# Fitting a helical minibinder to a hemerythrin-like protein

An arginine near the start of the target chain marks this site, its positive charge surrounded by acidic side chains from the binder. The target is a hemerythrin-like metal-binding protein from Thermoanaerobacteraceae, and the design is a 64-residue minibinder. Nothing here has been measured: every structure and every change in binding is a model's prediction.

Target sequence: MIKWRQSLSVGIDVIDEEHKELFKRVNDVFDACMKQQGQEKIYEILGFLKEYTVKHFGDEEKLLEKYKYPELPQHKKLHEKFVNDIKEIEDDVKENGVSVSIITTLNRKLVDWLINHISKVDKKYGEYIKAHPID

Starting binder: GLARLRRKLRRLQRQQTRALARLARVNGDPRSSGAEIFRAFRRVLRLMPAVAETQLDVMDAEAQ

Co-folded model of the target and the binder:
Amino acid sequence: MIKWRQSLSVGIDVIDEEHKELFKRVNDVFDACMKQQGQEKIYEILGFLKEYTVKHFGDEEKLLEKYKYPELPQHKKLHEKFVNDIKEIEDDVKENGVSVSIITTLNRKLVDWLINHISKVDKKYGEYIKAHPID
Amino acid sequence: GLARLRRKLRRLQRQQTRALARLARVNGDPRSSGAEIFRAFRRVLRLMPAVAETQLDVMDAEAQ
């Protein structure tokens, strides 16, 4: 299991809770693979991950728009790529089941990306918001 | 300390690379059993959280 830890906090409670849920949903994909659940079930779980990811990115982008975050356009592009990567994983599972390419992609595009995105990219906007209060 | 954590991360990453290569070979061989393929698969899956948690340990140590 990959666990959210306090050092990943961006300083915004709603966003931190959503990041915890993202880790949970990524772990659900790995748990399903480990338990040898069928490709239809794993495809369903990937769908839940994708739906929550879209919701979370929407919440995050609305927050950044409210604060007029200067790097929002670049941030949106990173989000769009990640959602497309999840969709590619979904399509591969639907067509080919759980394979070597899926495991490589899960590690690279879900785990490594999510950790690096939160710790390096999301923390930047957390610092910006703290430095630029609007209330 | 940090040097020890970085060595651990590199060691785990090498294990992950070897496990992925083995999975590819076993999966690509039509004579492999489903059990052999799944055993190779589980090894890759077990290494993923170990690598991720060690990566986080390195990042936390770098921040201190």
């Amino acid at each position: 299991m990959i666990k959210w830890r306090q050092s990943l906090s961006v300083g915004i409670d709603v966003i931190d809770e959503e990041h915890k849920e993202l880790f949970k949903r990524v772990n659900d994909v790995f748990d399903a693979c480990m338990k040898q659940q069928g490709q239809e079930k794993i495809y369903e779980i990937l769908g839940f991950l994708k739906e929550y990811t879209v919701k979370h990115f929407g919440d995050e982008e609305k927050l950044l728009e409210k604060y007029k975050y200067p790097e929002l356009p670049q941030h949106k592009k990173l989000h769009e790529k990640f959602v497309n990567d999840i969709k590619e994983i979904e399509d591969d599972v639907k067509e080919n089941g759980v394979s070597v390419s899926i495991i490589t992609t899960l590690n690279r595009k879900l785990v490594d990306w999510l950790i690096n995105h939160i710790s390096k990219v999301d923390k930047k906007y957390g610092e910006y918001i703290k430095a630029h209060p609007i209330d | 300390g940090l040097a020890r954590l970085r060595r651990k991360l590199r060691r785990l990453q090498r294990q992950q690379t070897r496990a992925l290569a083995r999975l590819a070979r076993v999966n690509g061989d039509p004579r492999s059993s489903g059990a052999e393929i799944f055993r190779a698969f589980r090894r890759v899956l077990r290494l993923m959280p170990a690598v991720a948690e060690t990566q986080l340990d390195v990042m936390d140590a770098e921040a201190q």

The binder's second helix makes most of the contacts, running from a largely nonpolar patch around target M34 and I103 to that arginine, R5. Each variant is built on and compared with the reference, the best design so far.

## Along the contact face

Q: Binder N27, on the first helix, rests against target V100. On the second, F41 touches target C33, V98 and I103, while Q55 grazes target D112 and I115. Is the N27D, F41Y, Q55E variant a stronger binder?

A: Yes, it is predicted to be stronger, and it becomes the reference. Y41 lies against target V100 and I103, while D27 and E55 make only glancing contact. Tyrosine may suit this partly exposed patch by adding a hydroxyl to the ring, but no single substitution can take the credit.

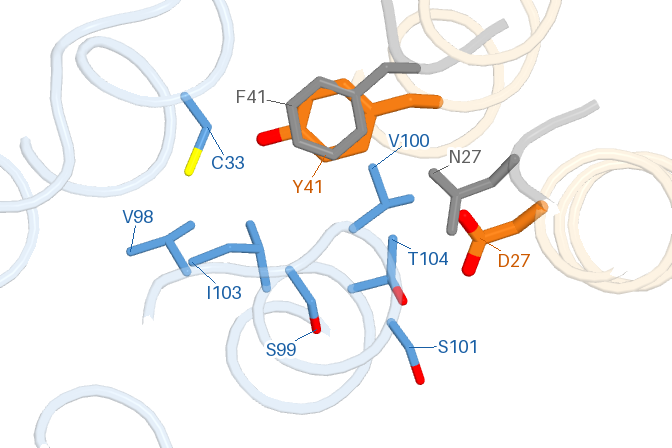
F41Y and N27D near target C33, V100 and I103, with old side chains gray, new ones orange and target residues blue. The close-ups each come from a single predicted structure, whose polar contacts are dashed; some don't hold up in repeat predictions, and the text doesn't count them.

Q: Binder M48 sits mid-helix against target F30, T104, N107 and R108. What does M48F do to the interaction?

A: Nothing notable; the modelled interaction holds, and the reference stays. F48 keeps only target N107 and R108, while binder E53 gains a backbone hydrogen bond to target R5. Gains and losses may cancel.

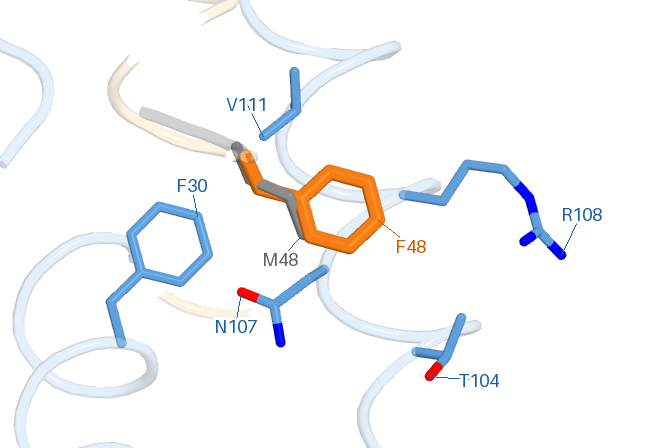
M48F beside target F30, T104, N107 and R108.

Q: Binder M59, near the end of the second helix, leans on target S119. How would binding shift with M59N?

A: It would probably not shift, the model suggests, so M59 stays. N59 only brushes target I115, S119 and K120, which implies that methionine's packing here contributes little.

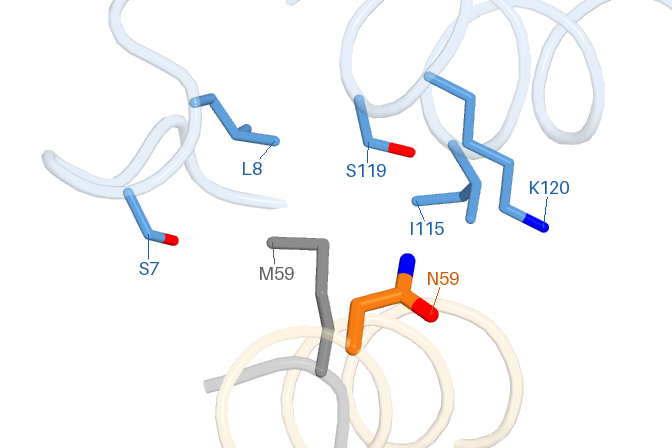
M59N near target I115, S119 and K120.

## Around target R5

Q: Binder M48 touches target F30, T104, N107 and R108. Binder L56 nestles against target R5, L8 and I115, with a backbone hydrogen bond to R5, and binder D57 forms a salt bridge to that arginine. Would M48K, L56A and D57S help or hurt?

A: Hurt, and badly, in the prediction. The variant cannot be placed reliably on the target, so its contacts are unknown. Shrinking the leucine, removing an acid and putting lysine near the positive target R108 could all contribute.

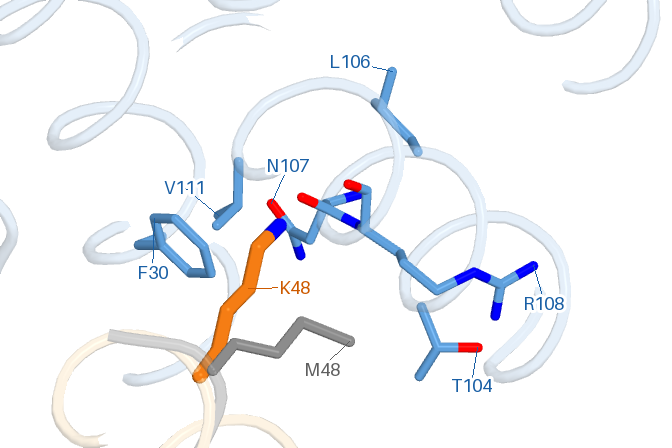
M48K laid onto the reference's pose, near target F30, N107 and R108.

Q: Binder R42 has no lasting contact, E55 grazes target I115, and binder D60 pairs with target R5 and hydrogen-bonds to target S7. Is the R42L, E55P, D60N variant a stronger binder?

A: No, it is predicted to be far weaker, and no dependable binding arrangement emerges. Proline lacks the backbone hydrogen a helix needs, and asparagine cannot form a salt bridge; either may be at fault.

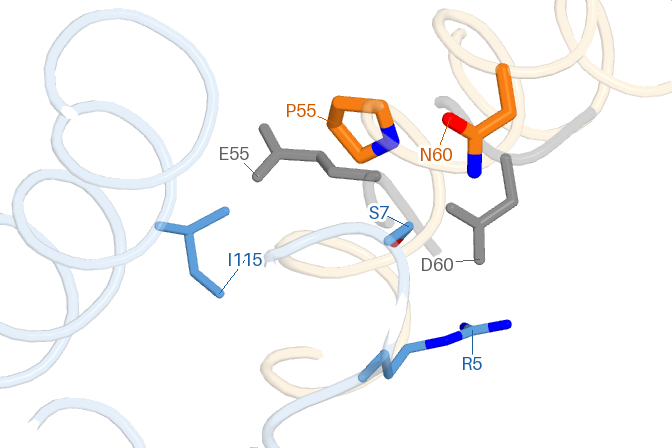
D60N and E55P near target R5, S7 and I115.

## From the rim to the centre

Q: Binder F38, early in the second helix, rests on the target loop residue Q36. What does F38W do to the interaction?

A: Nothing notable; computed binding holds, and F38 stays. W38 meets the same glutamine, so the larger ring apparently finds little more to cover.

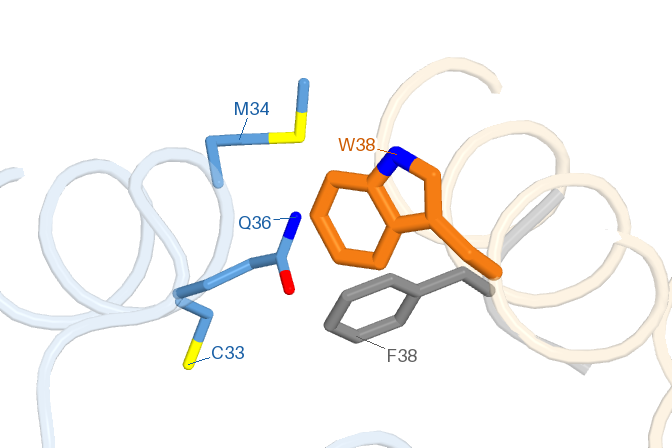
F38W beside target C33, M34 and Q36.

Q: Binder A52 tucks its methyl group against target I2 and I115. How would binding shift with A52R?

A: It is expected to strengthen, and R52 enters the reference. The arginine lies along target I2, V111 and D112, hydrogen-bonds to target N107 and forms a salt bridge with D112. Its long stem seems to preserve packing while its tip reaches polar partners. Nearby, binder L45 and M48 gain target I103, although M48 leaves target F30.

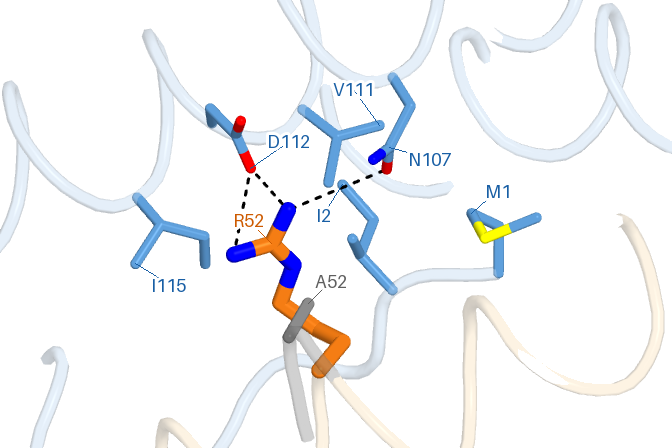
A52R among target I2, N107, V111 and D112.

Q: Binder L20, on the first helix, skims target T104. Binder F38 meets target Q36, and L45 fits against target F30, M34 and I103. Would L20F, F38I and L45P help or hurt?

A: Hurt, by a large predicted margin, leaving no trustworthy model of the complex. L45P is the likeliest cause, since it removes central nonpolar packing and may kink the helix, but it is not tested alone.

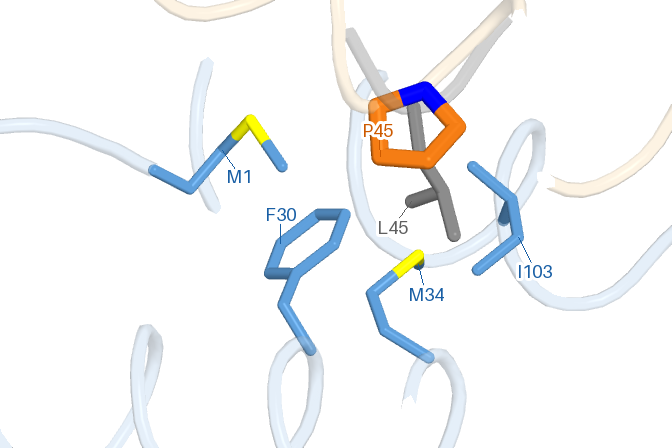
L45P near target F30, M34 and I103.

Q: Binder Y41 covers target C33, V100 and I103 and hydrogen-bonds to the C33 backbone. Binder M48 touches target I103 and N107, and R52 engages target I2, N107, V111 and D112. Is the Y41F, M48F, R52G variant a stronger binder?

A: No, it is modelled as weaker. F41 loses the hydrogen bond and target V100, F48 keeps only target N107, and G52 hardly reaches target I2 and I115. Lost polar bonds and glycine's flexibility are plausible causes.

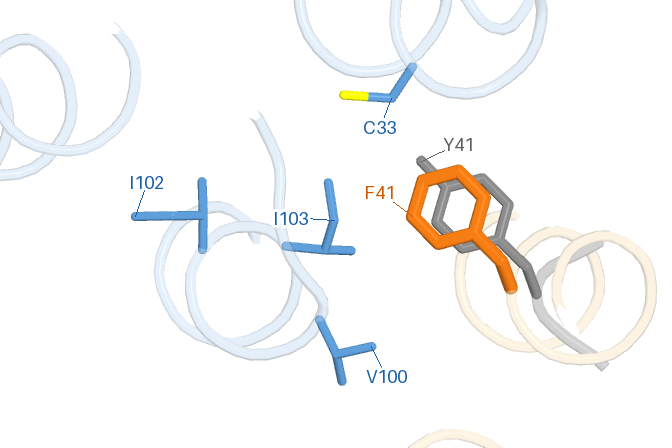
Y41F beside target C33, V100 and I103.

## Between target R5 and N107

Q: Binder E53 and L56 both make backbone hydrogen bonds to target R5; E53 adds a salt bridge to it, and L56 presses on target R5 and I115. Binder L20 skims target T104. What do L20V, E53N and L56E do to the interaction?

A: They loosen it greatly in the prediction, and the binder finds no clear placement. Probably the new glutamate replaces neither the leucine's nonpolar surface nor the well-positioned charge of E53.

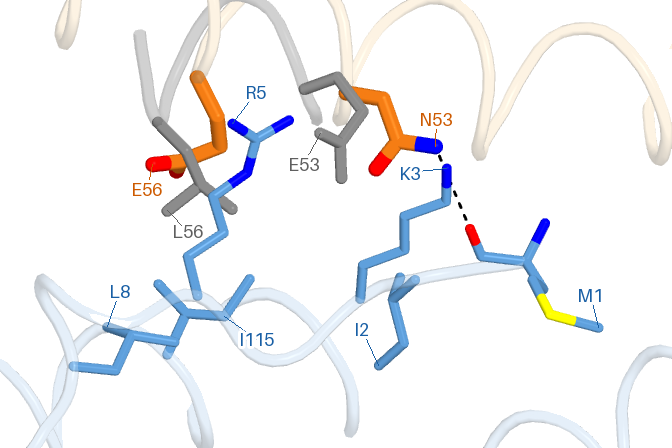
L56E and E53N near target K3, R5, L8 and I115.

Q: With R52 in the reference, binder M48 lies against target I103 and N107. How would binding shift with M48F in this setting?

A: The model says it would likely weaken. F48 touches target I103, T104 and N107, but binder R52 loses its hydrogen bond to N107. Since this substitution is neutral alongside A52, the rigid ring may interfere with the arginine one helical turn away.

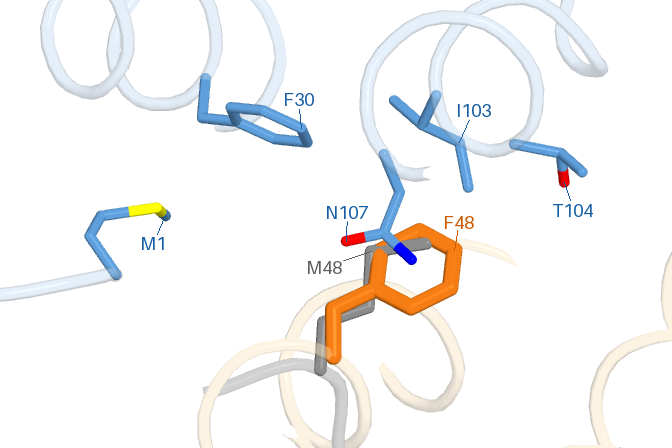
M48F beside target I103, T104 and N107.

Q: Binder R52 bonds to target N107 and D112, L56 rests on target R5 and I115, and D60 bonds to target R5 and S7. Would R52M, L56W and D60W help or hurt?

A: Hurt; computed binding falls sharply, and the complex is too uncertain to read. The substitutions remove the charges that pair with target D112 and R5, and the bulky tryptophans may not fit.

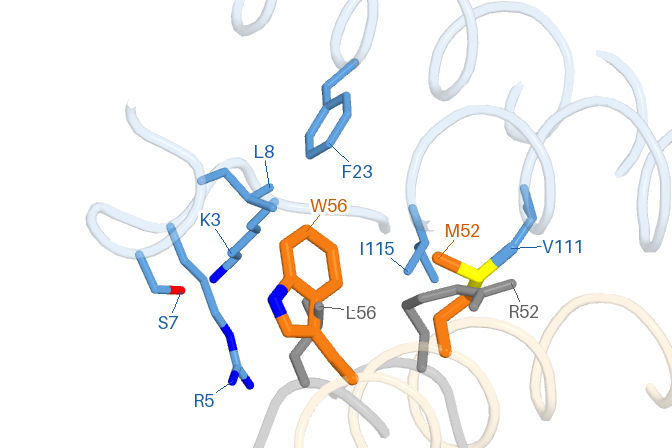
R52M and L56W near target R5, L8, V111 and I115.

Q: Binder P49, in the middle of the second helix, touches target M1. Is the P49I variant a stronger binder?

A: No, it is predicted to be weaker, although isoleucine usually suits a helix better. I49 still touches target M1. Elsewhere, binder Y41 trades target V100 for V98, and binder L56 loses its backbone hydrogen bond to target R5. The helix may settle differently, but other contacts are gained, so the cause is unclear.

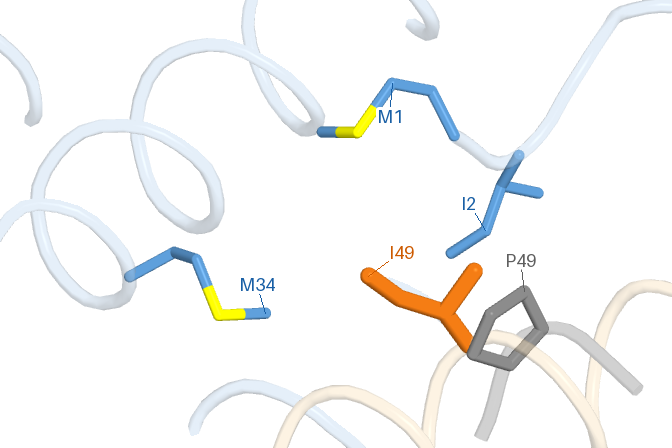
P49I near target M1, I2 and M34.

Q: Binder M48 meets target I103 and N107, P49 meets target M1, and R52 spans target I2, N107, V111 and D112. What do M48F, P49I and R52A together do to the interaction?

A: They tighten the modelled interaction, and this variant becomes the reference. F48 lies on target T104, N107 and R108, I49 reaches target M1, I2 and F30, and A52 returns to target I2 and I115.

M48F and P49I each lower predicted binding when R52 is present. Yet this design differs from the earlier, neutral M48F variant only by P49I, so isoleucine appears to help alongside F48 and A52. Perhaps the small alanine lets its larger neighbours settle against the target.

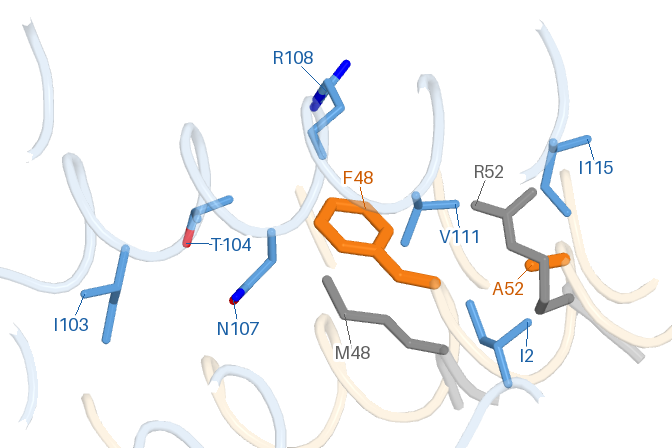
R52A and M48F near target I2, N107, R108 and I115.

## The two ends of the second helix

Q: Binder I37 rests on target V100, F38 covers target M34 and Q36, and D57 forms a salt bridge with target R5. How would binding shift with I37V, F38T and D57Y?

A: It is expected to weaken greatly. V37 has no persistent contact, T38 hydrogen-bonds to target Q36, and Y57 merely leans on target R5. New hydrogen bonds from binder Y41 and R42 to the target backbone apparently cannot offset the lost packing and charge.

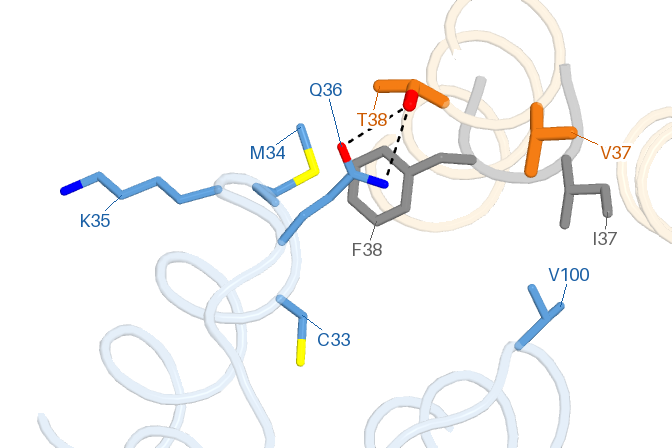
F38T and I37V near target M34, Q36 and V100.

Q: Binder I37 touches target V100, and L56 touches target R5 and I115. Binder E53 lies on target I2, hydrogen-bonds to the target K3 backbone and pairs with R5. Would I37W, E53A and L56I help or hurt?

A: Hurt, with a large predicted loss. W37 only grazes target V98 and S99, and A53 makes no stable contact, while I56 keeps the leucine's partners. Losing the glutamate's bonds is a likely cause, though the other substitutions may share the blame.

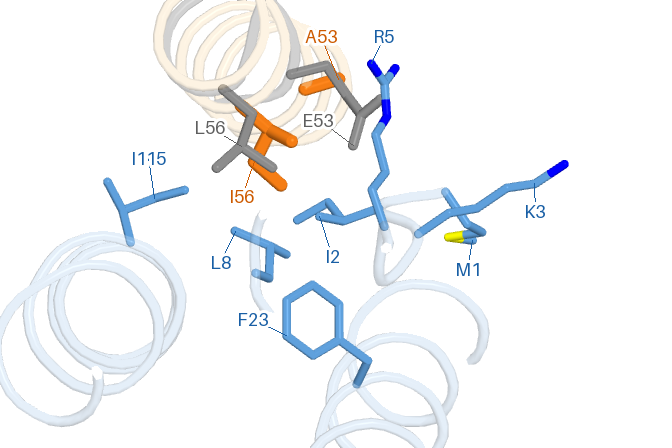
L56I and E53A near target I2, K3, R5 and I115.

## The whole interface

The best design carries N27D, F41Y, M48F, P49I and Q55E. It is predicted to bind far better than the starting binder, with a confidently modelled interface.

Final binder: GLARLRRKLRRLQRQQTRALARLARVDGDPRSSGAEIFRAYRRVLRLFIAVAETELDVMDAEAQ

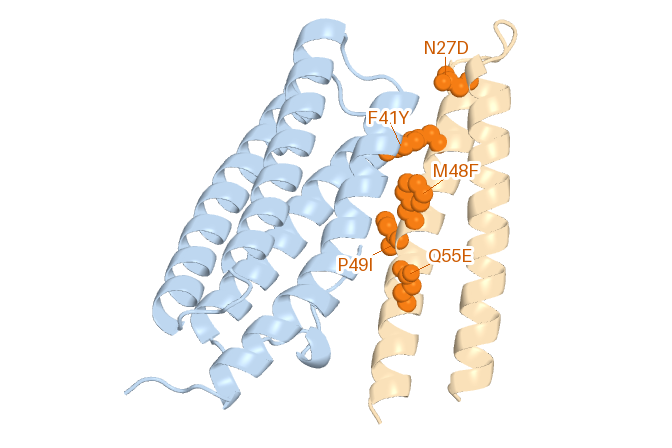
The final complex, with the target pale blue, the binder pale orange and side chains that differ from the start as orange spheres.

The predictions favor acids at binder positions 53, 57 and 60 around target R5, with L56 lying against target R5 and I115. They also favor substantial nonpolar or aromatic side chains at binder I37, F38, Y41 and L45, covering the target patch of F30, M34, V100 and I103. Most of this evidence comes from combined substitutions, so individual contributions remain uncertain.

In the centre, the model favors matched sets of binder residues: R52 with M48 and P49 or, better still, a small A52 with F48 and I49. Binder position 59 tolerates asparagine, and position 38 a larger ring. The predictions argue against adding prolines to the second helix, stripping charge or packing from around target R5, and judging a central substitution without its neighbours.